Substitutions in an antibody Fv against a DUF596 domain-containing protein

The target is a DUF596 domain-containing protein from Pasteurellaceae, and the sequence used may be a single domain of it. The site is a patch of helix and strand residues bordered by loops, mixing nonpolar side chains, charged groups and exposed backbone.

Target sequence: MLEKMSEAQYKRIVEENRGLVLDGLFANFQECYGDIRDKPEIKEMFLELMADLMKTGELKLATKGKFLEGSIEEQIDLFRQAWPDHYDDKELEYDIDHLWWITYAPAGAVWIWEDGYEDWT

Starting Fv: VH: QVQLVQSGAEVKKPGASVKVSCKAFGYIDRNFIIHWVRQAPGQGLEWVGWISLKSGITKYAQKFQGRVTMTRDTSISTAYMELSRLRSDDTAVYYCARLKVINPIIWLDVWGQGTMVTVSS VL: DIQMTQSPSSVSASVGDRVTIACRASQDIDIDLNWYQQRPGKAPQLLIYAADFLESGVPSRFSGSGSGTDFTLTINSLQPEDFATYYCQQLTVLSVTFGGGTKLEIK

Co-folded model of the target and the binder:
């Protein structure tokens, strides 16, 4: 995903959400690539973006104060398994645009800045 | 910095309703969630429920289901808790508190000053 | 529903003492446990989150430990300002329960 992004898309999606909860990254990803309700492939495209950011070392995933263990693909599989099977912005388990990321998501973002600062979300 | 300011003390008769407000000042993130917690005189803390200021999604403690309604007005960053069919044992200080999230770890980091609700005949 | 049991309900101690407060969950709650301090006439304030993480600005004499069902708050070298009531809290997206509180009185 990162290799294919324009400079404008990278700024809008990644730079503006560095240091923030993953729901913002997902919202701006959909703004640029399409609504997941219309385009189900957005799920796997976004998971690829997460994996790419983890491969560059900019993003780590953590829960309960500890970084997730296992390979990048094993960690992404946790999100794939936990991902809702339908969407409903009136129910927190199905609110993929907002509350799901802070309630049912298996982990949260830790952004790693160039100086090594760990920005826990 | 976030600050929560609550409405003033209320005196009500049994059978009436009360509506307490909680206004947020300062930075409001995308998933601002307000908990309501009460404390009867000389007693411990009791959770009432929560509301998302952004989405309006609510969760209520079983004890209050059917008597409590939580609402919000996003234009003024204000949450409301309304408790109906008041009884003398609803006499308590009612606190609002902000949920802080570092996914999935959550806690209540900013509390309002409390609103005394007295229910007497 | 998860029940949270705190003990003791009150404790008296002298300045400089080590005080330990226990909290027990009715079922395994992993590390989903917070500790709050409430001074008389004030709103509660967070001390510890996720069982053992100290909130910013909280003195290092406070510490938490435990996981699963048994949790402990410890105050090393008790100070006069530590006179307060302490609450444990289980908090997840689906479940919120406070312990009954422990009143700490200075001898």
């Amino acid at each position: 995903m990162l290799e294919k992004m324009s400079e404008a898309q990278y700024k809008r999606i990644v730079e503006e959400n560095r240091g923030l909860v993953l729901d913002g990254l997902f919202a701006n990803f959909q703004e640029c690539y399409g609504d997941i309700r219309d385009k189900p492939e957005i799920k796997e495209m976004f998971l690829e973006l997460m994996a790419d950011l983890m491969k560059t070392g900019e993003l780590k995933l953590a829960t309960k104060g500890k970084f997730l263990e296992g390979s990048i693909e094993e960690q992404i599989d946790l999100f794939r398994q936990a991902w809702p099977d339908h969407y409903d912005d009136k129910e927190l388990e199905y609110d993929i645009d907002h509350l799901w990321w802070i309630t049912y998501a298996p982990a949260g973002a830790v952004w790693i800045w160039e100086d090594g600062y760990e920005d826990w979300t | 910095q976030v600050q929560l300011v609550q409405s003033g003390a209320e005196v009500k008769k049994p059978g009436a309703s009360v509506k307490v407000s909680c206004k947020a000042f300062g930075y409001i993130d995308r998933n601002f969630i307000i908990h309501w917690v009460r404390q009867a005189p000389g007693q411990g803390l009791e959770w009432v429920g929560w509301i998302s200021l952004k989405s309006g999604i609510t969760k209520y403690a079983q004890k209050f289901q059917g008597r409590v309604t939580m609402t919000r007005d996003t234009s003024i960053s204000t949450a409301y808790m309304e408790l109906s069919r008041l009884r003398s044992d609803d006499t308590a200080v009612y606190y609002c508190a902000r949920l802080k999230v570092i996914n999935p770890i959550i806690w209540l980091d900013v509390w309002g000053q409390g609103t005394m609700v007295t229910v007497s005949s | 529903d998860i029940q949270m049991t705190q003990s003791p309900s009150s404790v008296s101690a002298s300045v400089g003492d080590r005080v330990t407060i226990a909290c027990r969950a009715s079922q395994d709650i992993d590390i989903d446990l917070n500790w709050y301090q409430q001074r008389p006439g004030k709103a509660p304030q967070l001390l510890i989150y996720a069982a053992d993480f100290l909130e910013s600005g909280v003195p290092s004499r406070f510490s938490g430990s435990g996981s699963g069902t048994d949790f402990t708050l410890t105050i090393n070298s008790l100070q006069p300002e530590d006179f307060a009531t302490y609450y444990c809290q289980q908090l997840t997206v689906l479940s919120v329960t406070f312990g009954g509180g422990t009143k700490l009185e200075i001898k």

Binder residues are marked HC for the heavy chain and LC for the light chain, and are numbered sequentially along each chain. All structures and outcomes described here are model predictions, and none has been measured in an experiment.

In the starting design, CDR-H3 lies against target T63, K64, I102, W120 and T121. CDR-H1 forms hydrogen bonds with target N17 and D23, and CDR-H2 meets target K90, L92, H98 and L99. The light chain adds contacts that include a salt bridge from LC D30 to target K64. Each round modifies the best design so far and is compared with it.

1. HC K54→Y, in CDR-H2, improves predicted binding. The tyrosine rests against target H98, as the lysine did, and HC R30 now touches that histidine too. A neutral side chain may suit H98 better than a positively charged one. The substitution is carried forward.

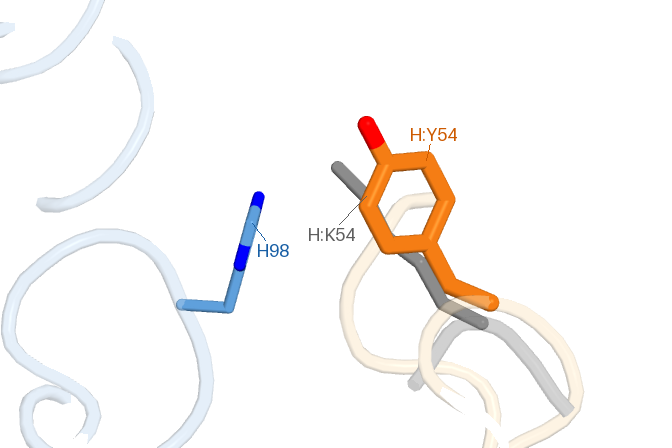
HC K54→Y beside target H98, with the old side chain in gray, the new one in orange and the target in blue. In every panel, a dashed line is a polar contact in that particular model; the description keeps to bonds found in a majority of the models.

2. With HC I33→Y, in CDR-H1, the design ranks lower. The isoleucine only grazes target L99 and I102, whereas the tyrosine sits against both and hydrogen-bonds to target H98. However, HC R30 and HC Y54 lose their contacts with H98, which suggests that the larger ring gains its place at its neighbours' expense. HC I33 stays.

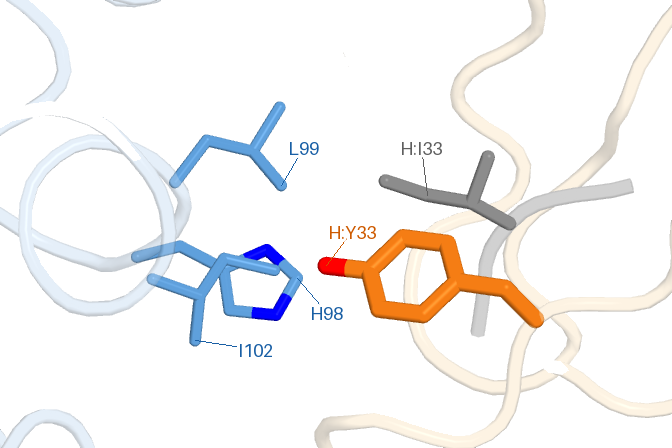
HC I33→Y with target H98, L99 and I102.

3. HC N31→K + LC L94→F makes the design far less likely to bind, by the model. Beforehand, HC N31 in CDR-H1 hydrogen-bonds to target D23 and touches target I102, while LC L94 in CDR-L3 lies against target Y104. The variant cannot be placed reliably on the target, so no new contacts are available to explain the drop. Either substitution could be responsible, and neither is kept.

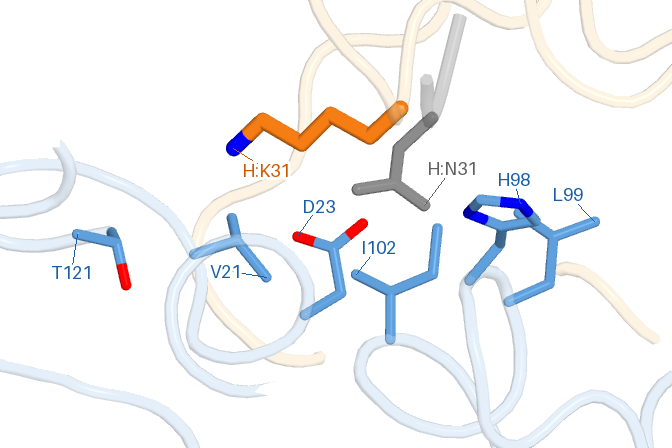
HC N31→K with target residues including D23, H98, L99 and I102.

4. Predicted binding is essentially unchanged by HC I102→V, in CDR-H3. Valine is shorter by a methyl group but still reaches target W120 and T121, so the extra carbon appears to add little. The isoleucine is retained.

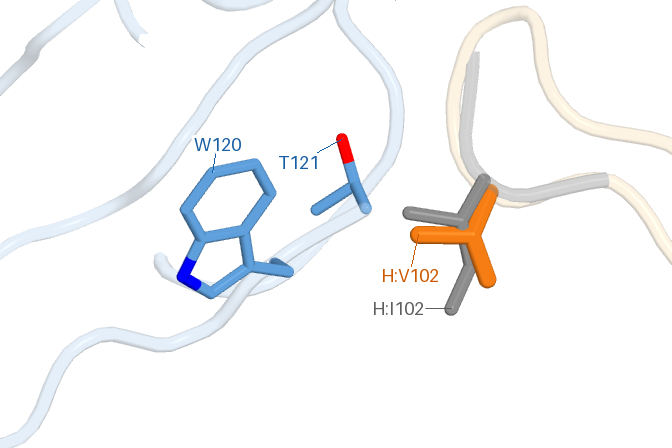
HC I102→V with target W120 and T121.

5. HC I106→Y, also in CDR-H3, ranks far higher than the best design so far. The isoleucine has no consistent contact with the target, but the tyrosine hydrogen-bonds to the backbone of target I102. Its greater reach and terminal hydroxyl probably turn an idle position into an anchor on this helix. The substitution is carried forward.

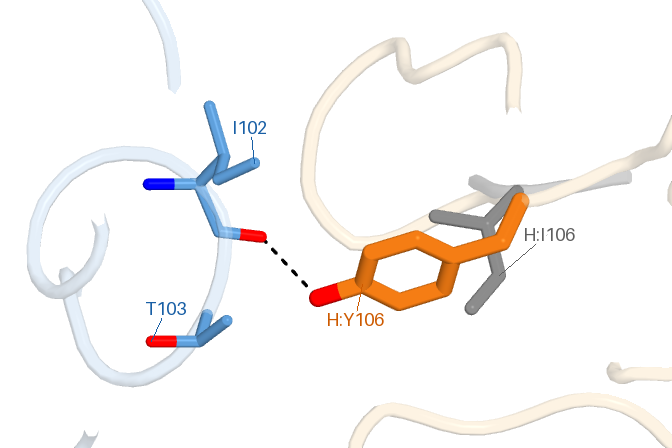
HC I106→Y with target I102 and T103.

6. HC Y54→Q + HC P104→F greatly improves predicted binding. The glutamine maintains the contact with target H98. In CDR-H3, the proline touched target T63 and K64, while the phenylalanine settles among target T63, I102, T103, A105 and A107. Elsewhere, HC R30 gains a salt bridge to target D23, HC N31 reaches target L99, and HC N103 gains a hydrogen bond to the backbone of target K64, although HC I102 loses target T121. Burying an aromatic ring among these uncharged residues is a plausible source of the gain, but the round does not separate the two substitutions. Both are carried forward.

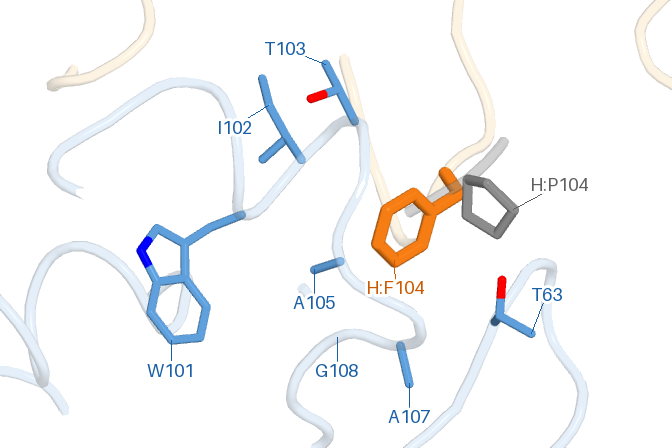
HC P104→F with target residues including T63, I102, T103, A105 and A107.

7. The variant with HC N103→L + LC L94→V ranks about the same. In CDR-H3, the asparagine side chain hydrogen-bonds to the target backbone from A62 to G65. Leucine cannot do this, but it keeps the main-chain bonds to target K64 and T121 and fits against target A62, G108, W120 and T121. HC I102 also regains target T121, so nonpolar contact may offset the lost bonds. At LC 94, either residue only brushes target L92 and Y104. The pair is not adopted.

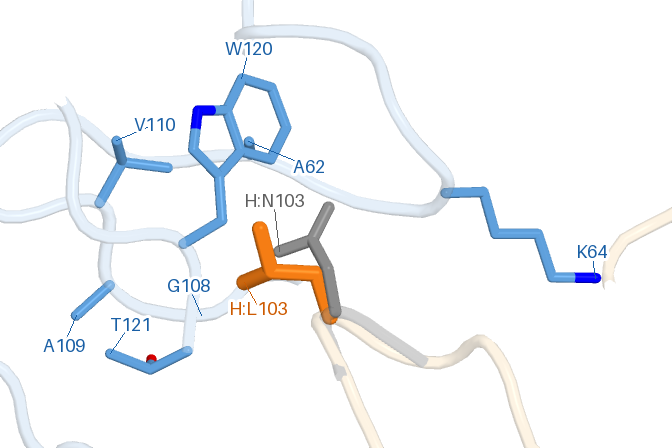
HC N103→L with target residues including A62, K64, G108, W120 and T121.

8. HC I105→F, in CDR-H3, leaves predicted binding about where it was. Both side chains lie along target K64, and the ring finds no additional partner, which may be why its extra size brings no benefit. HC I105 stays.

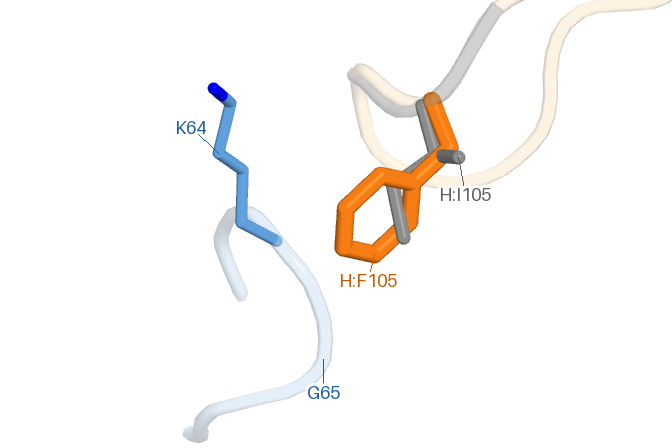
HC I105→F with target K64 and G65.

9. Predicted binding is reduced by HC N31→S + HC F104→G. Serine preserves the hydrogen bond to target D23 and the contact with target I102, but no longer reaches target L99. Glycine gives up the ring's contacts and only skims target T63 and K64. HC R30 also loses its salt bridge and HC N103 its hold on target T63, and new contacts elsewhere with target H98, L99 and T121 do not compensate. Removing the ring is the likelier cause, though the serine may contribute. Neither substitution is kept.

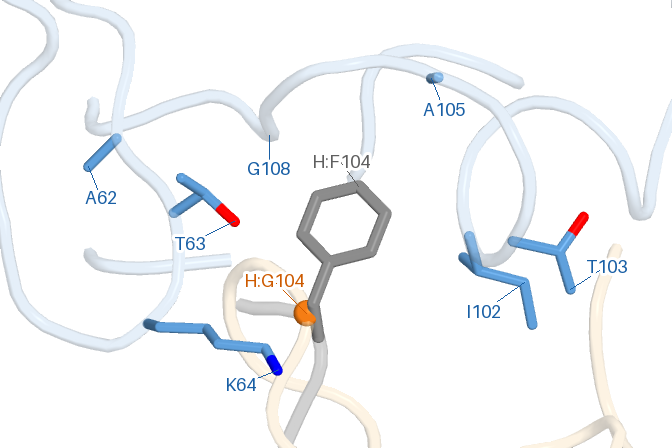
HC F104→G with target residues including T63, K64, I102, T103 and A105.

10. HC Q54→Y + HC N103→H gives a design that is less likely to bind, by the model. Tyrosine touches target H98, as glutamine does. Histidine keeps the main-chain bonds and still hydrogen-bonds to the backbone of target K64 and G65, but loses target A62 and T63. The salt bridge from HC R30 to target D23 also disappears. The histidine ring may fit this loop poorly, but its effect cannot be separated from that of the tyrosine. Both are set aside.

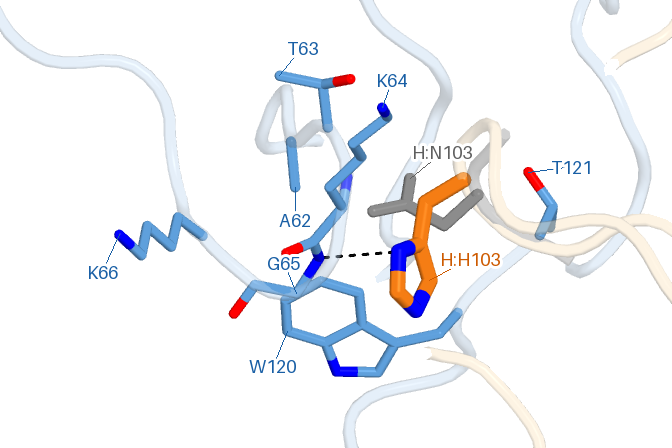
HC N103→H with target A62 to K66, W120 and T121.

11. HC N103→Y on its own ranks far lower. The main-chain bonds to target K64 and T121 survive, and the ring leans on target K64, G65 and W120. Lost are the side-chain hydrogen bonds to the loop, the contacts with target A62 and T63, and the salt bridge from LC D30 to target K64. Leucine also lacks those hydrogen bonds yet is tolerated in round 7, so the bulk and rigid shape of the ring are the more probable problem. HC N103 is retained.

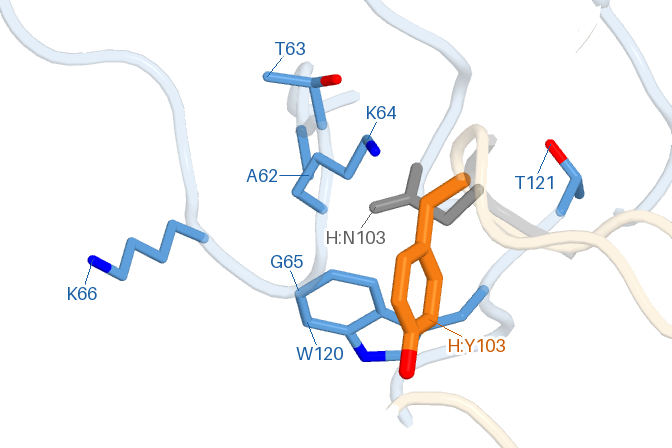
HC N103→Y with target A62 to K66, W120 and T121.

12. With HC I57→R, in CDR-H2, the design is about as likely to bind, by the model. Isoleucine lies across target D89, K90, E91, D95 and L99. Arginine touches K90 and hydrogen-bonds to the backbone of D89 and K90, but forms no salt bridge with this acidic target loop. HC N31 and HC I33 also lose target L99. The polar gains seem to balance the lost packing, and the isoleucine stays.

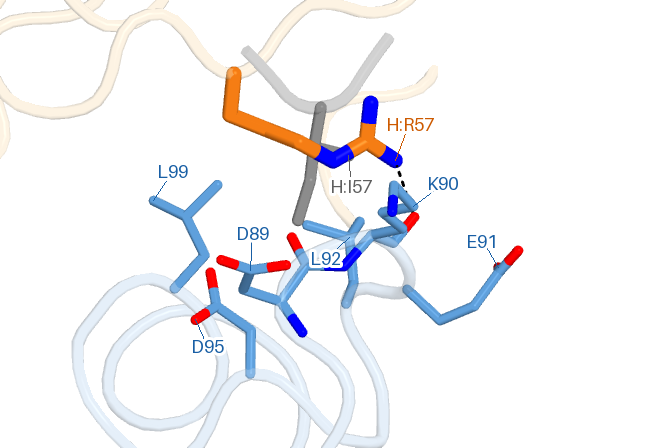
HC I57→R with target D89 to L92, D95 and L99.

13. HC I102→R + HC I105→M has no clear effect on predicted binding. Arginine takes over the contact with target W120, and methionine the one with target K64. Nearby, HC I57 gains target L92 and LC I31 gains target K64, while HC I33 loses target L99. Together with rounds 4 and 8, this suggests that both CDR-H3 positions accept varied side chains that offer some nonpolar surface. Neither substitution is adopted.

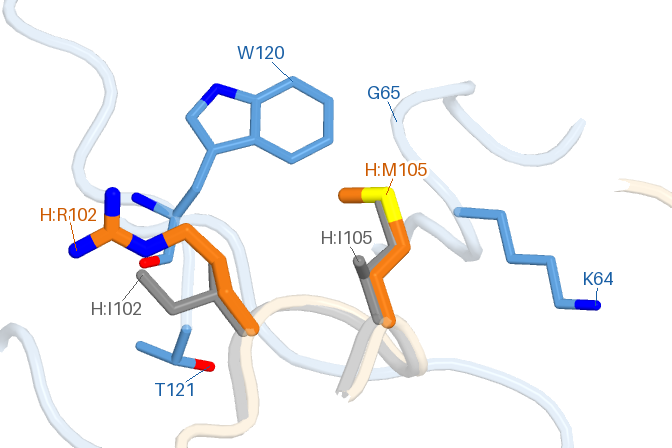
HC I102→R + HC I105→M with target K64, G65, W120 and T121.

14. HC I57→L ranks roughly level with the best design so far. Leucine keeps target K90 and L99 and exchanges target D89, E91 and D95 for L92, while HC I33 loses target L99. This loop appears to tolerate either branching pattern. The substitution is not kept.

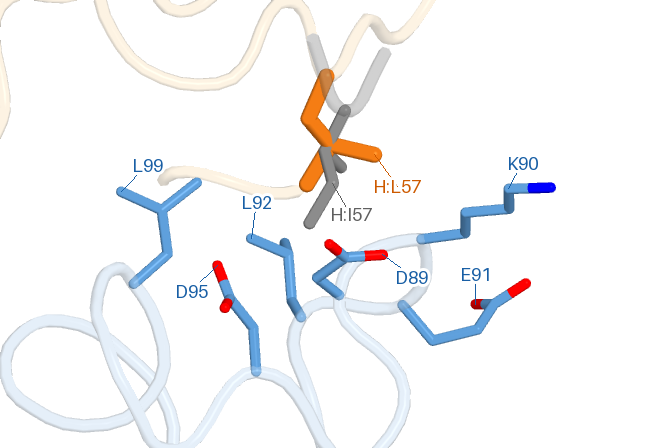
HC I57→L with target D89 to L92, D95 and L99.

The best design overall is the one from round 6. It differs from the start by HC K54→Q + HC P104→F + HC I106→Y, ranks far higher than the start, and has a confidently predicted interface.

Final Fv: VH: QVQLVQSGAEVKKPGASVKVSCKAFGYIDRNFIIHWVRQAPGQGLEWVGWISLQSGITKYAQKFQGRVTMTRDTSISTAYMELSRLRSDDTAVYYCARLKVINFIYWLDVWGQGTMVTVSS VL: DIQMTQSPSSVSASVGDRVTIACRASQDIDIDLNWYQQRPGKAPQLLIYAADFLESGVPSRFSGSGSGTDFTLTINSLQPEDFATYYCQQLTVLSVTFGGGTKLEIK

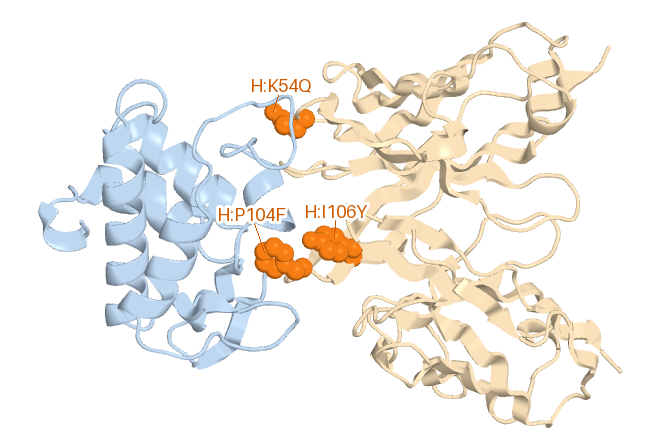
The final complex, with the target in pale blue, the binder in pale orange and the side chains of HC Q54, HC F104 and HC Y106 as orange spheres.

Against this target, the predictions favor a binder whose CDR-H3 grips both the helix around target I102 and the stretch from target A62 to G65. Tyrosine at HC 106, bonded to the helix backbone, gives the clearest gain from a single substitution. A large nonpolar ring appears favored at HC 104, although that evidence comes from paired substitutions. HC 103 suits a compact side chain: asparagine bonds to the target backbone, and leucine is tolerated in the pair tested.

Around this core, the favored design has a neutral residue at HC 54 beside target H98, with HC R30 and HC N31 engaging target D23. HC W50 covers target L92 and L99, and LC D30 and LC D32 form salt bridges with target K64. HC 57, HC 102 and HC 105 accept every replacement tried, with no predicted gain. The predictions argue against tyrosine at HC 33 and especially at HC 103. With less certainty about which substitution is responsible, they also disfavor histidine at HC 103, glycine at HC 104, and lysine at HC 31 combined with phenylalanine at LC 94.